Biochemist: A phenylalanine on one of the target's strands lies under the binder's first helix. The target is a VRR-NUC domain protein from Gemmata sp. SH-PL17, and the binder is an 87-residue minibinder.

Target: MLTQAGVNPVLGLSEAKFQSKVTALATAEGWEWFHVYDSRLCPAGFPDLVVIRTGVLVVAELKVGRNKTTADQEKWLALFESIAGTRVFRWRPEHWFAIYAELTGKRN

Starting binder: DPYEDYVEELRQFVEAIRRQRGSFTPAQRRALHRIRKRLVRAAIRQLREELREASRSDSEEGREERRQIRRALSQAEDLYEEVERDQ

Predicted complex (target, then binder):
Amino acid sequence: MLTQAGVNPVLGLSEAKFQSKVTALATAEGWEWFHVYDSRLCPAGFPDLVVIRTGVLVVAELKVGRNKTTADQEKWLALFESIAGTRVFRWRPEHWFAIYAELTGKRN
Amino acid sequence: DPYEDYVEELRQFVEAIRRQRGSFTPAQRRALHRIRKRLVRAAIRQLREELREASRSDSEEGREERRQIRRALSQAEDLYEEVERDQ
Repeated sequence: MLTQAGVNPVLGLSEAKFQSKVTALATAEGWEWFHVYDSRLCPAGFPDLVVIRTGVLVVAELKVGRNKTTADQEKWLALFESIAGTRVFRWRPEHWFAIYAELTGKRN
Repeated sequence: DPYEDYVEELRQFVEAIRRQRGSFTPAQRRALHRIRKRLVRAAIRQLREELREASRSDSEEGREERRQIRRALSQAEDLYEEVERDQ
């Protein structure tokens, strides 16, 4: 599951499975997280994932395939990014090694 | 019950930020306060809309859905008051 040199465990996964791998990693690394399962009840464009650990806030849109961020999503990401100490990402499966580095603090 | 489940997720988000309040700067706390209010207000607005839609049915299924929505709405309104007080 964890990254090895030359192996990306999330390539080709559905969005749901990609999201599950990211949240599993966040849990294993001690992050609390909020993931939108029913966007009907959220403000339009609210980020897919917010993770929190000891005053560190990471906010991410999780996308697969040809899906792009909407204007509403970009507005929310900009709002979060304006908060000092907050890191904002547009993560796709091909970014797995960067995701791993961010959530663990390690480089593979 | 998708309505109550979502409101419980919002409560967990609010609580996670509250638990870590001391680790955030004042600017972060102010921004997170606004974000939490917007989230909970949006949920309340949508729950009210869902209740209006469910009120168009006389069926037993429609009555049960209204009960679920009303419970979730009460919980979201309580959560909003808590967020308002947290500043």

Structural biologist: That is the target's F34. The binder's first helix runs along it, while the second covers the target's P43, F46 and F80. Every structure and binding effect here is inferred by computation, not observed.

Biochemist: What does F to A at position 24 of the binder do?

Structural biologist: It is predicted to be deleterious. F24, in the loop between those helices, rests against the target's G55. With alanine, no reliable binding pose emerges, so the ring may help seat the loop.

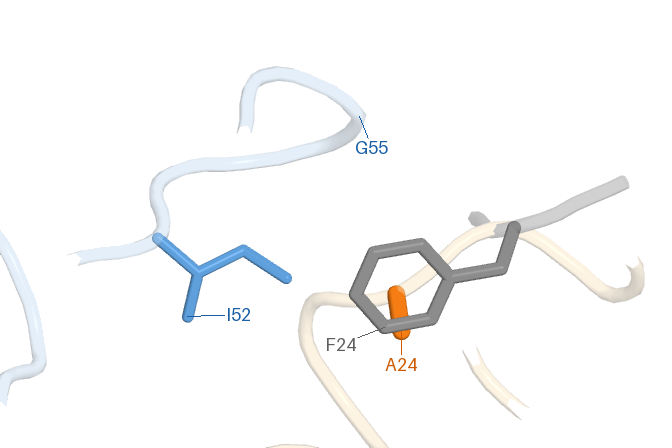
F to A at position 24 near the target's I52 and G55, with the old side chain gray, the new one orange and target residues blue. The close-ups each come from a single predicted structure, whose polar contacts are dashed; a bond that most other predictions lack is treated as absent in the text.

Biochemist: And A to I at position 16, in the first helix?

Structural biologist: Predicted binding is stronger, and this mutant becomes the running best. Alanine contacts the target's E32, while isoleucine also reaches I52, probably burying more nonpolar surface.

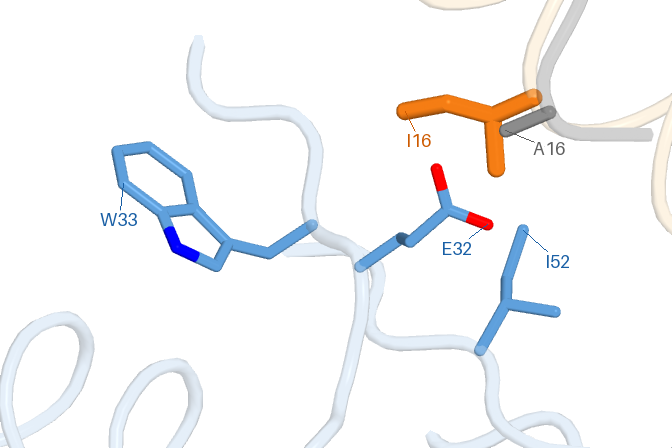
A to I at position 16, with the target's E32, W33 and I52.

Biochemist: What about F to H at position 24?

Structural biologist: That mutant is predicted to bind far more weakly, and its pose is uncertain. Histidine keeps a ring, but is presumably too small or polar to replace phenylalanine against the target's G55.

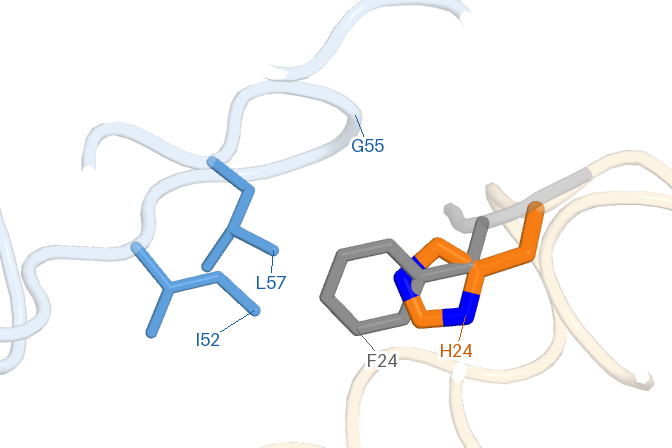
F to H at position 24, with the target's I52, G55 and L57.

Biochemist: In the second helix, how does L to T at position 39 fare?

Structural biologist: It gives a much poorer predicted binder, with no dependable pose. Leucine nestles among the target's F34, P43 and F46. Short, polar threonine probably cannot fill that greasy space.

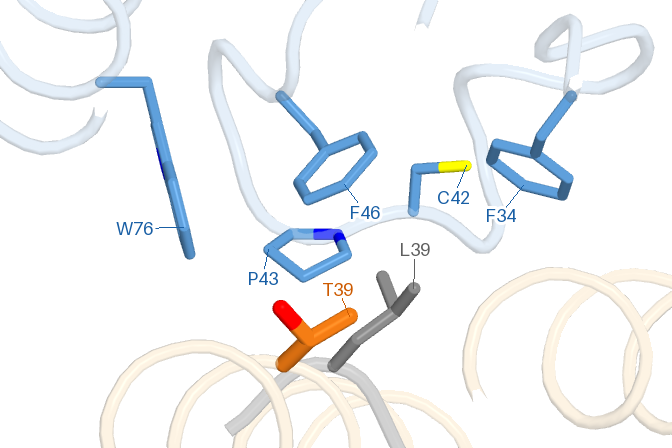
L to T at position 39, with the target's F34, P43 and F46.

Biochemist: And I to L at position 35, one turn back?

Structural biologist: Predicted binding is weaker. Isoleucine spans the target's W76, L79 and F80, but leucine keeps only F80. They are isomers, so the position of the branch seems to matter.

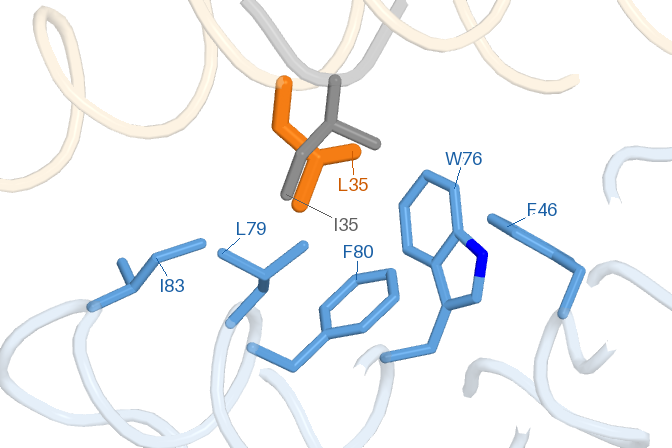
I to L at position 35, with the target's W76, L79 and F80.

Biochemist: What follows from E to D at position 9, in the first helix?

Structural biologist: The swap is predicted to be neutral and is not kept. Glutamate hydrogen-bonds to the backbone of the target's Y37, whereas the shorter aspartate only grazes F34, H35 and Y37. That bond apparently adds little overall.

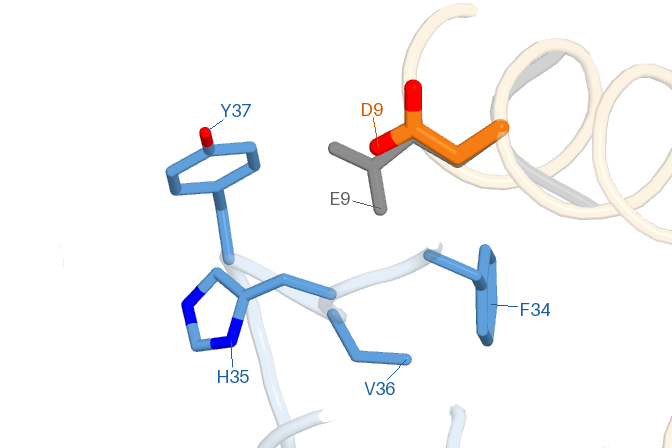
E to D at position 9, with the target's F34, H35 and Y37.

Biochemist: Take I to L at position 17 with L to D at position 32.

Structural biologist: Together they are predicted to be strongly deleterious, leaving no trustworthy pose. The binder's I17 lies against the target's I52, and its L32 brushes the target's L57. A charge in that nonpolar neighbourhood could be costly, but either swap may be responsible.

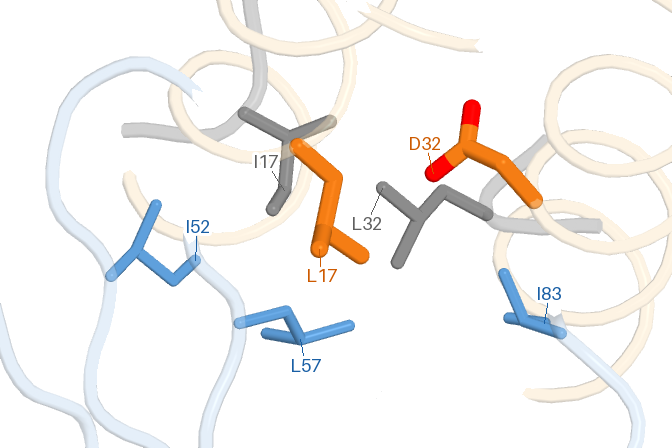
I to L at position 17 and L to D at position 32, with the target's I52, L57 and I83.

Biochemist: And Y to Q at position 6, early in the first helix?

Structural biologist: This mutant is predicted to bind more tightly and becomes the running best. Both side chains touch the target's L41 and hydrogen-bond to its backbone, but glutamine trades contact with C42 for D38. A slim, flexible amide may fit this loop better than a ring.

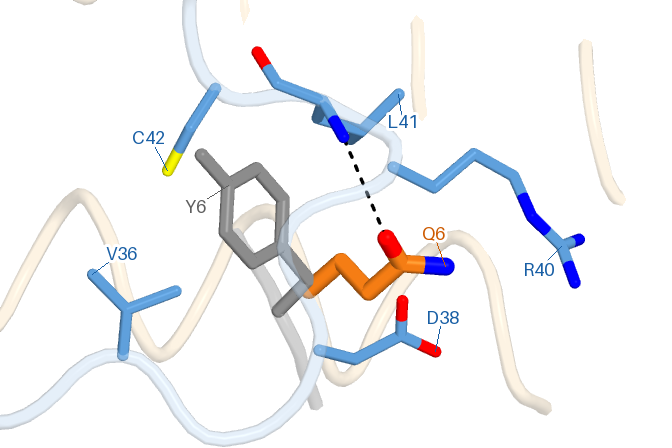
Y to Q at position 6, with the target's D38, L41 and C42.

Biochemist: What about E to Q at position 9 with Q to K at position 46?

Structural biologist: The pair is predicted to be beneficial, and both join the running best. Where glutamate just leans on the target's Y37, glutamine contacts F34 and hydrogen-bonds to the backbone of Y37 and D38. Unlike glutamate, an amide can both donate and accept such bonds. In the second helix, lysine keeps the old contact with the target's L41. The credit cannot be divided.

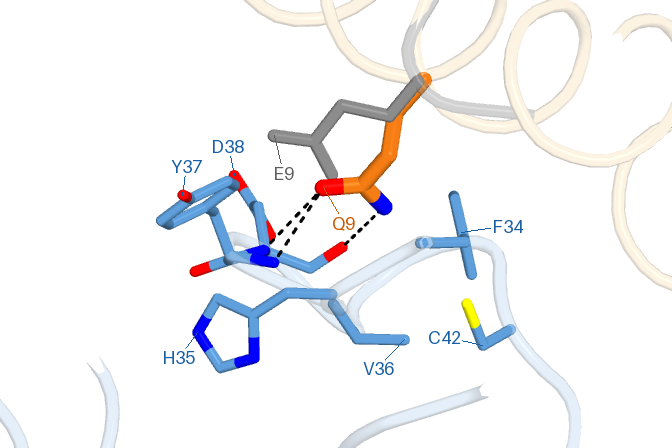
E to Q at position 9, with the target's F34, Y37 and D38.

Biochemist: How about Y to L at position 80, in the third helix?

Structural biologist: Predicted binding is essentially unchanged, so the running best stands. Neither side chain makes lasting contact with the target.

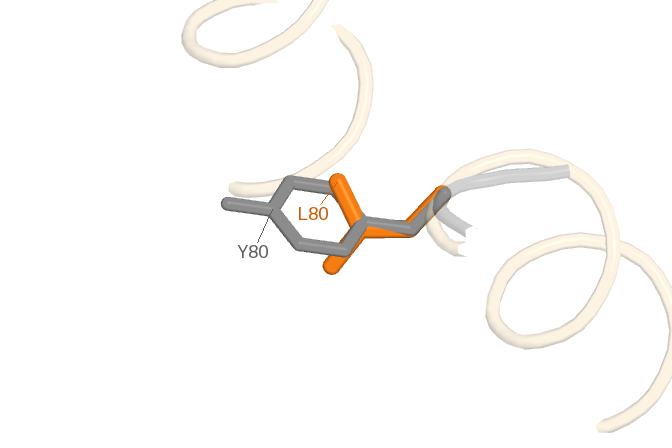
Y to L at position 80, with no target residue near enough to draw.

Biochemist: And Q to Y at position 6, restoring the original?

Structural biologist: That makes a poorer predicted binder. Tyrosine touches the target's L41 and C42 but gives up D38, R40 and the bond to L41's backbone. The binder's Q9 also loses its bonds to the target's Y37 and D38, so the ring may disturb its neighbour.

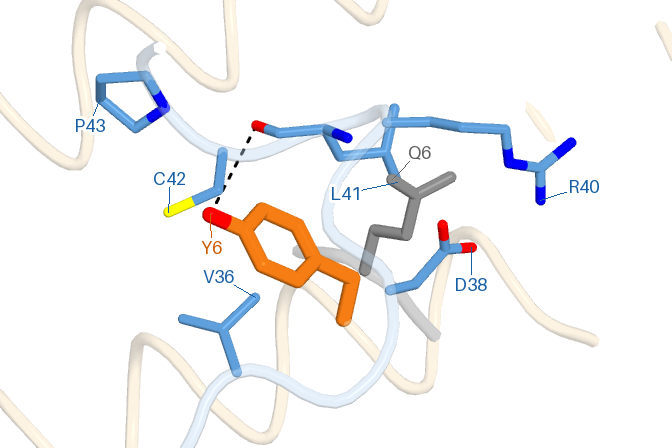
Q to Y at position 6, with the target's D38, R40, L41 and C42.

Biochemist: What does Q to R at position 9 do alongside I to L at position 35?

Structural biologist: Predicted binding is weaker. Arginine reaches the target's D38 but lacks glutamine's backbone bonds. Leucine touches the target's F80, as isoleucine does here, yet it is unfavorable alone in the earlier mutant, so arginine's share is unclear.

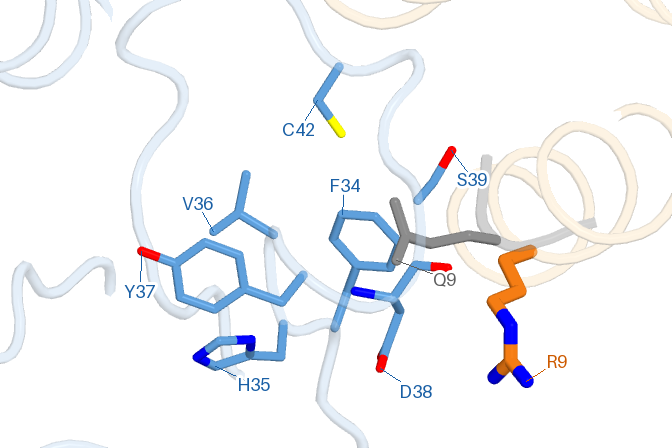
Q to R at position 9, with the target's F34, Y37 and D38.

Biochemist: And P to D at position 2 with F to A at position 24?

Structural biologist: This mutant is predicted to bind much more weakly. Proline only skims the target's R40, while aspartate puts a negative charge near the target's D38. Alanine loses phenylalanine's hold on the target's I52, G55 and L57. Repulsion and lost packing may both contribute.

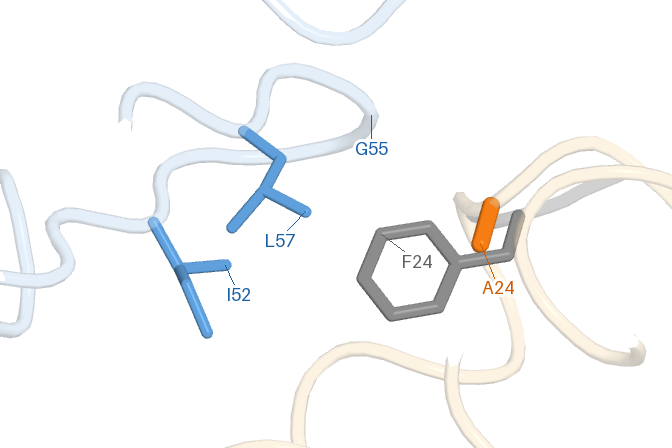
F to A at position 24, with the target's I52, G55 and L57.

Biochemist: Consider Q to Y at position 6 with I to V at position 17.

Structural biologist: The combination is predicted to be deleterious. With tyrosine, the binder's Q9 again loses its bonds to the target's Y37 and D38. Valine, one carbon shorter than isoleucine, hardly reaches the target's I52. Tyrosine alone is already unfavorable, so valine's effect stays open.

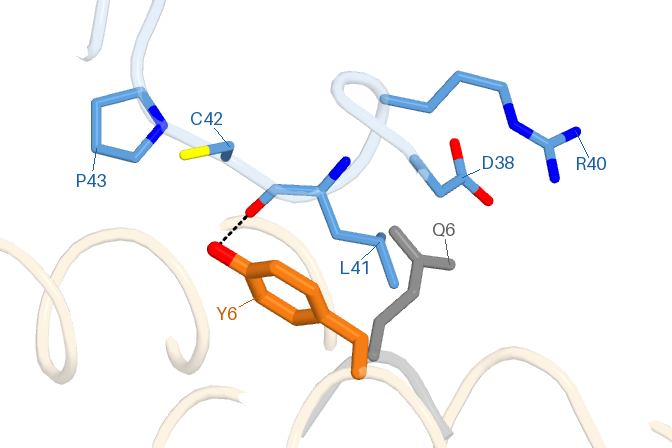
Q to Y at position 6, with the target's D38, R40, L41 and C42.

Biochemist: What about L to F at position 47, in the second helix?

Structural biologist: It is a poorer predicted binder. Leucine sits against the target's L41, whereas phenylalanine finds no stable contact. The rigid ring probably cannot settle in the same place.

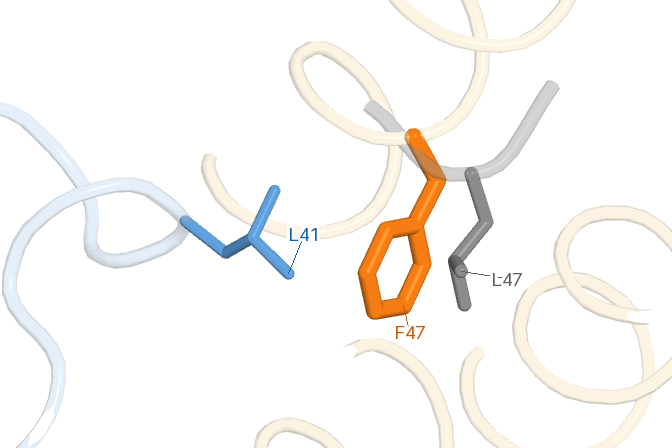
L to F at position 47, with the target's L41.

Biochemist: And R to Y at position 19 with F to V at position 24?

Structural biologist: Predicted binding is far weaker. Tyrosine forfeits arginine's salt bridge to the target's E32, and valine loses the target's I52, G55 and L57. Their costs cannot be separated, although every mutant replacing the binder's F24 fares worse.

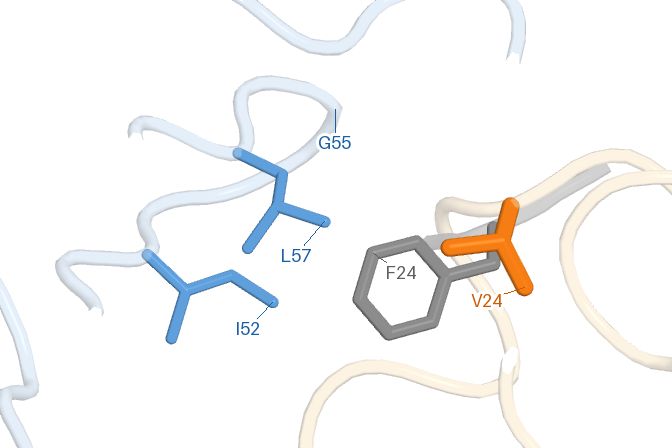
F to V at position 24, with the target's I52, G55 and L57.

Biochemist: How does F to M at position 13 fare with Q to E at position 28?

Structural biologist: The mutant is predicted to bind more weakly. Methionine, in the first helix, keeps the target's F34 and F46 but misses V50. Glutamate, in the second, stays beside the target's I83 and A84 but loses glutamine's backbone bonds to G55 and A84, plausibly because it cannot donate to carbonyls. Either loss could matter.

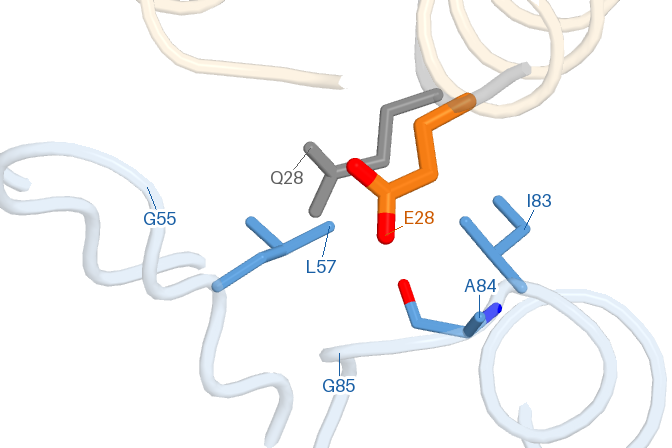
Q to E at position 28, with the target's G55, I83 and A84.

Biochemist: And Q to H at position 20 with A to T at position 42?

Structural biologist: They yield a better predicted binder, the new running best. Histidine keeps glutamine's hydrogen bond to the target's E32 and its contact with I52, but drops a backbone bond to T54. Threonine meets the target's P43, as alanine does. Elsewhere, the binder's K46 gains a bond to the backbone of the target's R40, and the binder's I35 regains the target's W76. The contacts do not reveal which swap helps.

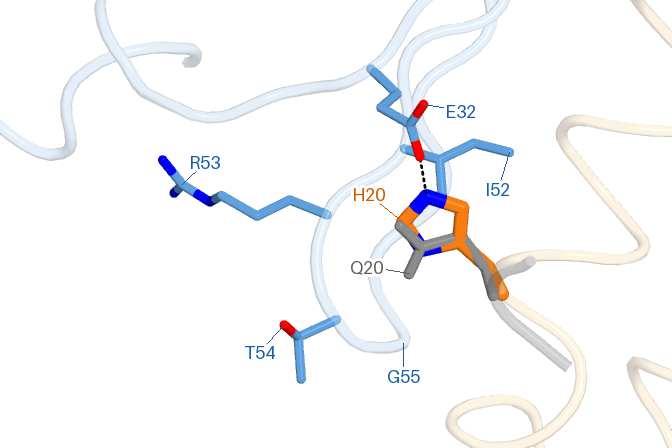
Q to H at position 20, with the target's E32, I52 and T54.

Biochemist: What about Q to L at position 6 with F to N at position 13?

Structural biologist: Those swaps are predicted to be deleterious. Leucine keeps the target's D38, R40 and L41 as neighbours, but its side chain cannot hydrogen-bond to L41's backbone. Asparagine retains the target's F34 and loses F46. Each change plausibly costs something, though neither is isolated.

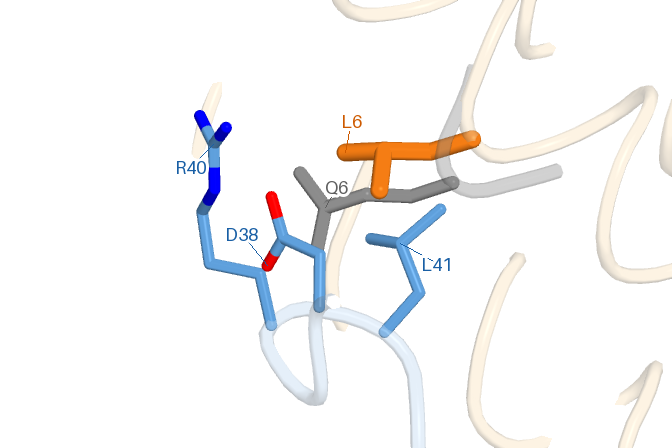
Q to L at position 6, with the target's D38, R40 and L41.

Biochemist: Which design is best overall?

Structural biologist: The one carrying Q6, Q9, I16, H20, T42 and K46. It is predicted to bind far more tightly than the starting design, and its modelled interface is confident.

Final binder: DPYEDQVEQLRQFVEIIRRHRGSFTPAQRRALHRIRKRLVRTAIRKLREELREASRSDSEEGREERRQIRRALSQAEDLYEEVERDQ

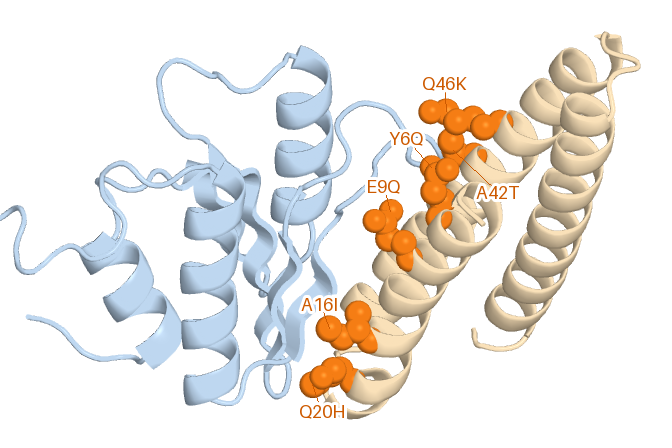
The whole final complex, with the target pale blue, the binder pale orange and side chains that differ from the start as orange spheres.

Biochemist: So what does this target want from a binder?

Structural biologist: The predictions favor well-fitted nonpolar side chains across the site: phenylalanine at 24 against the target's I52 and G55, isoleucine at 16 reaching I52, isoleucine at 35 on W76, L79 and F80, leucine at 39 on P43 and F46, and leucine at 47 on L41. They also favor glutamine at 6, bonding to the backbone of the target's L41.

Support comes only from paired swaps for the binder's F13 on the target's F34 and F46, for its R19 and H20 facing the target's E32, for its T42, and for backbone bonds from its Q9, Q28 and K46. The predictions argue against smaller or polar residues at 24 and 39, leucine at 35, tyrosine at 6, phenylalanine at 47 and, more tentatively, acidic residues near the target's D38 or L57.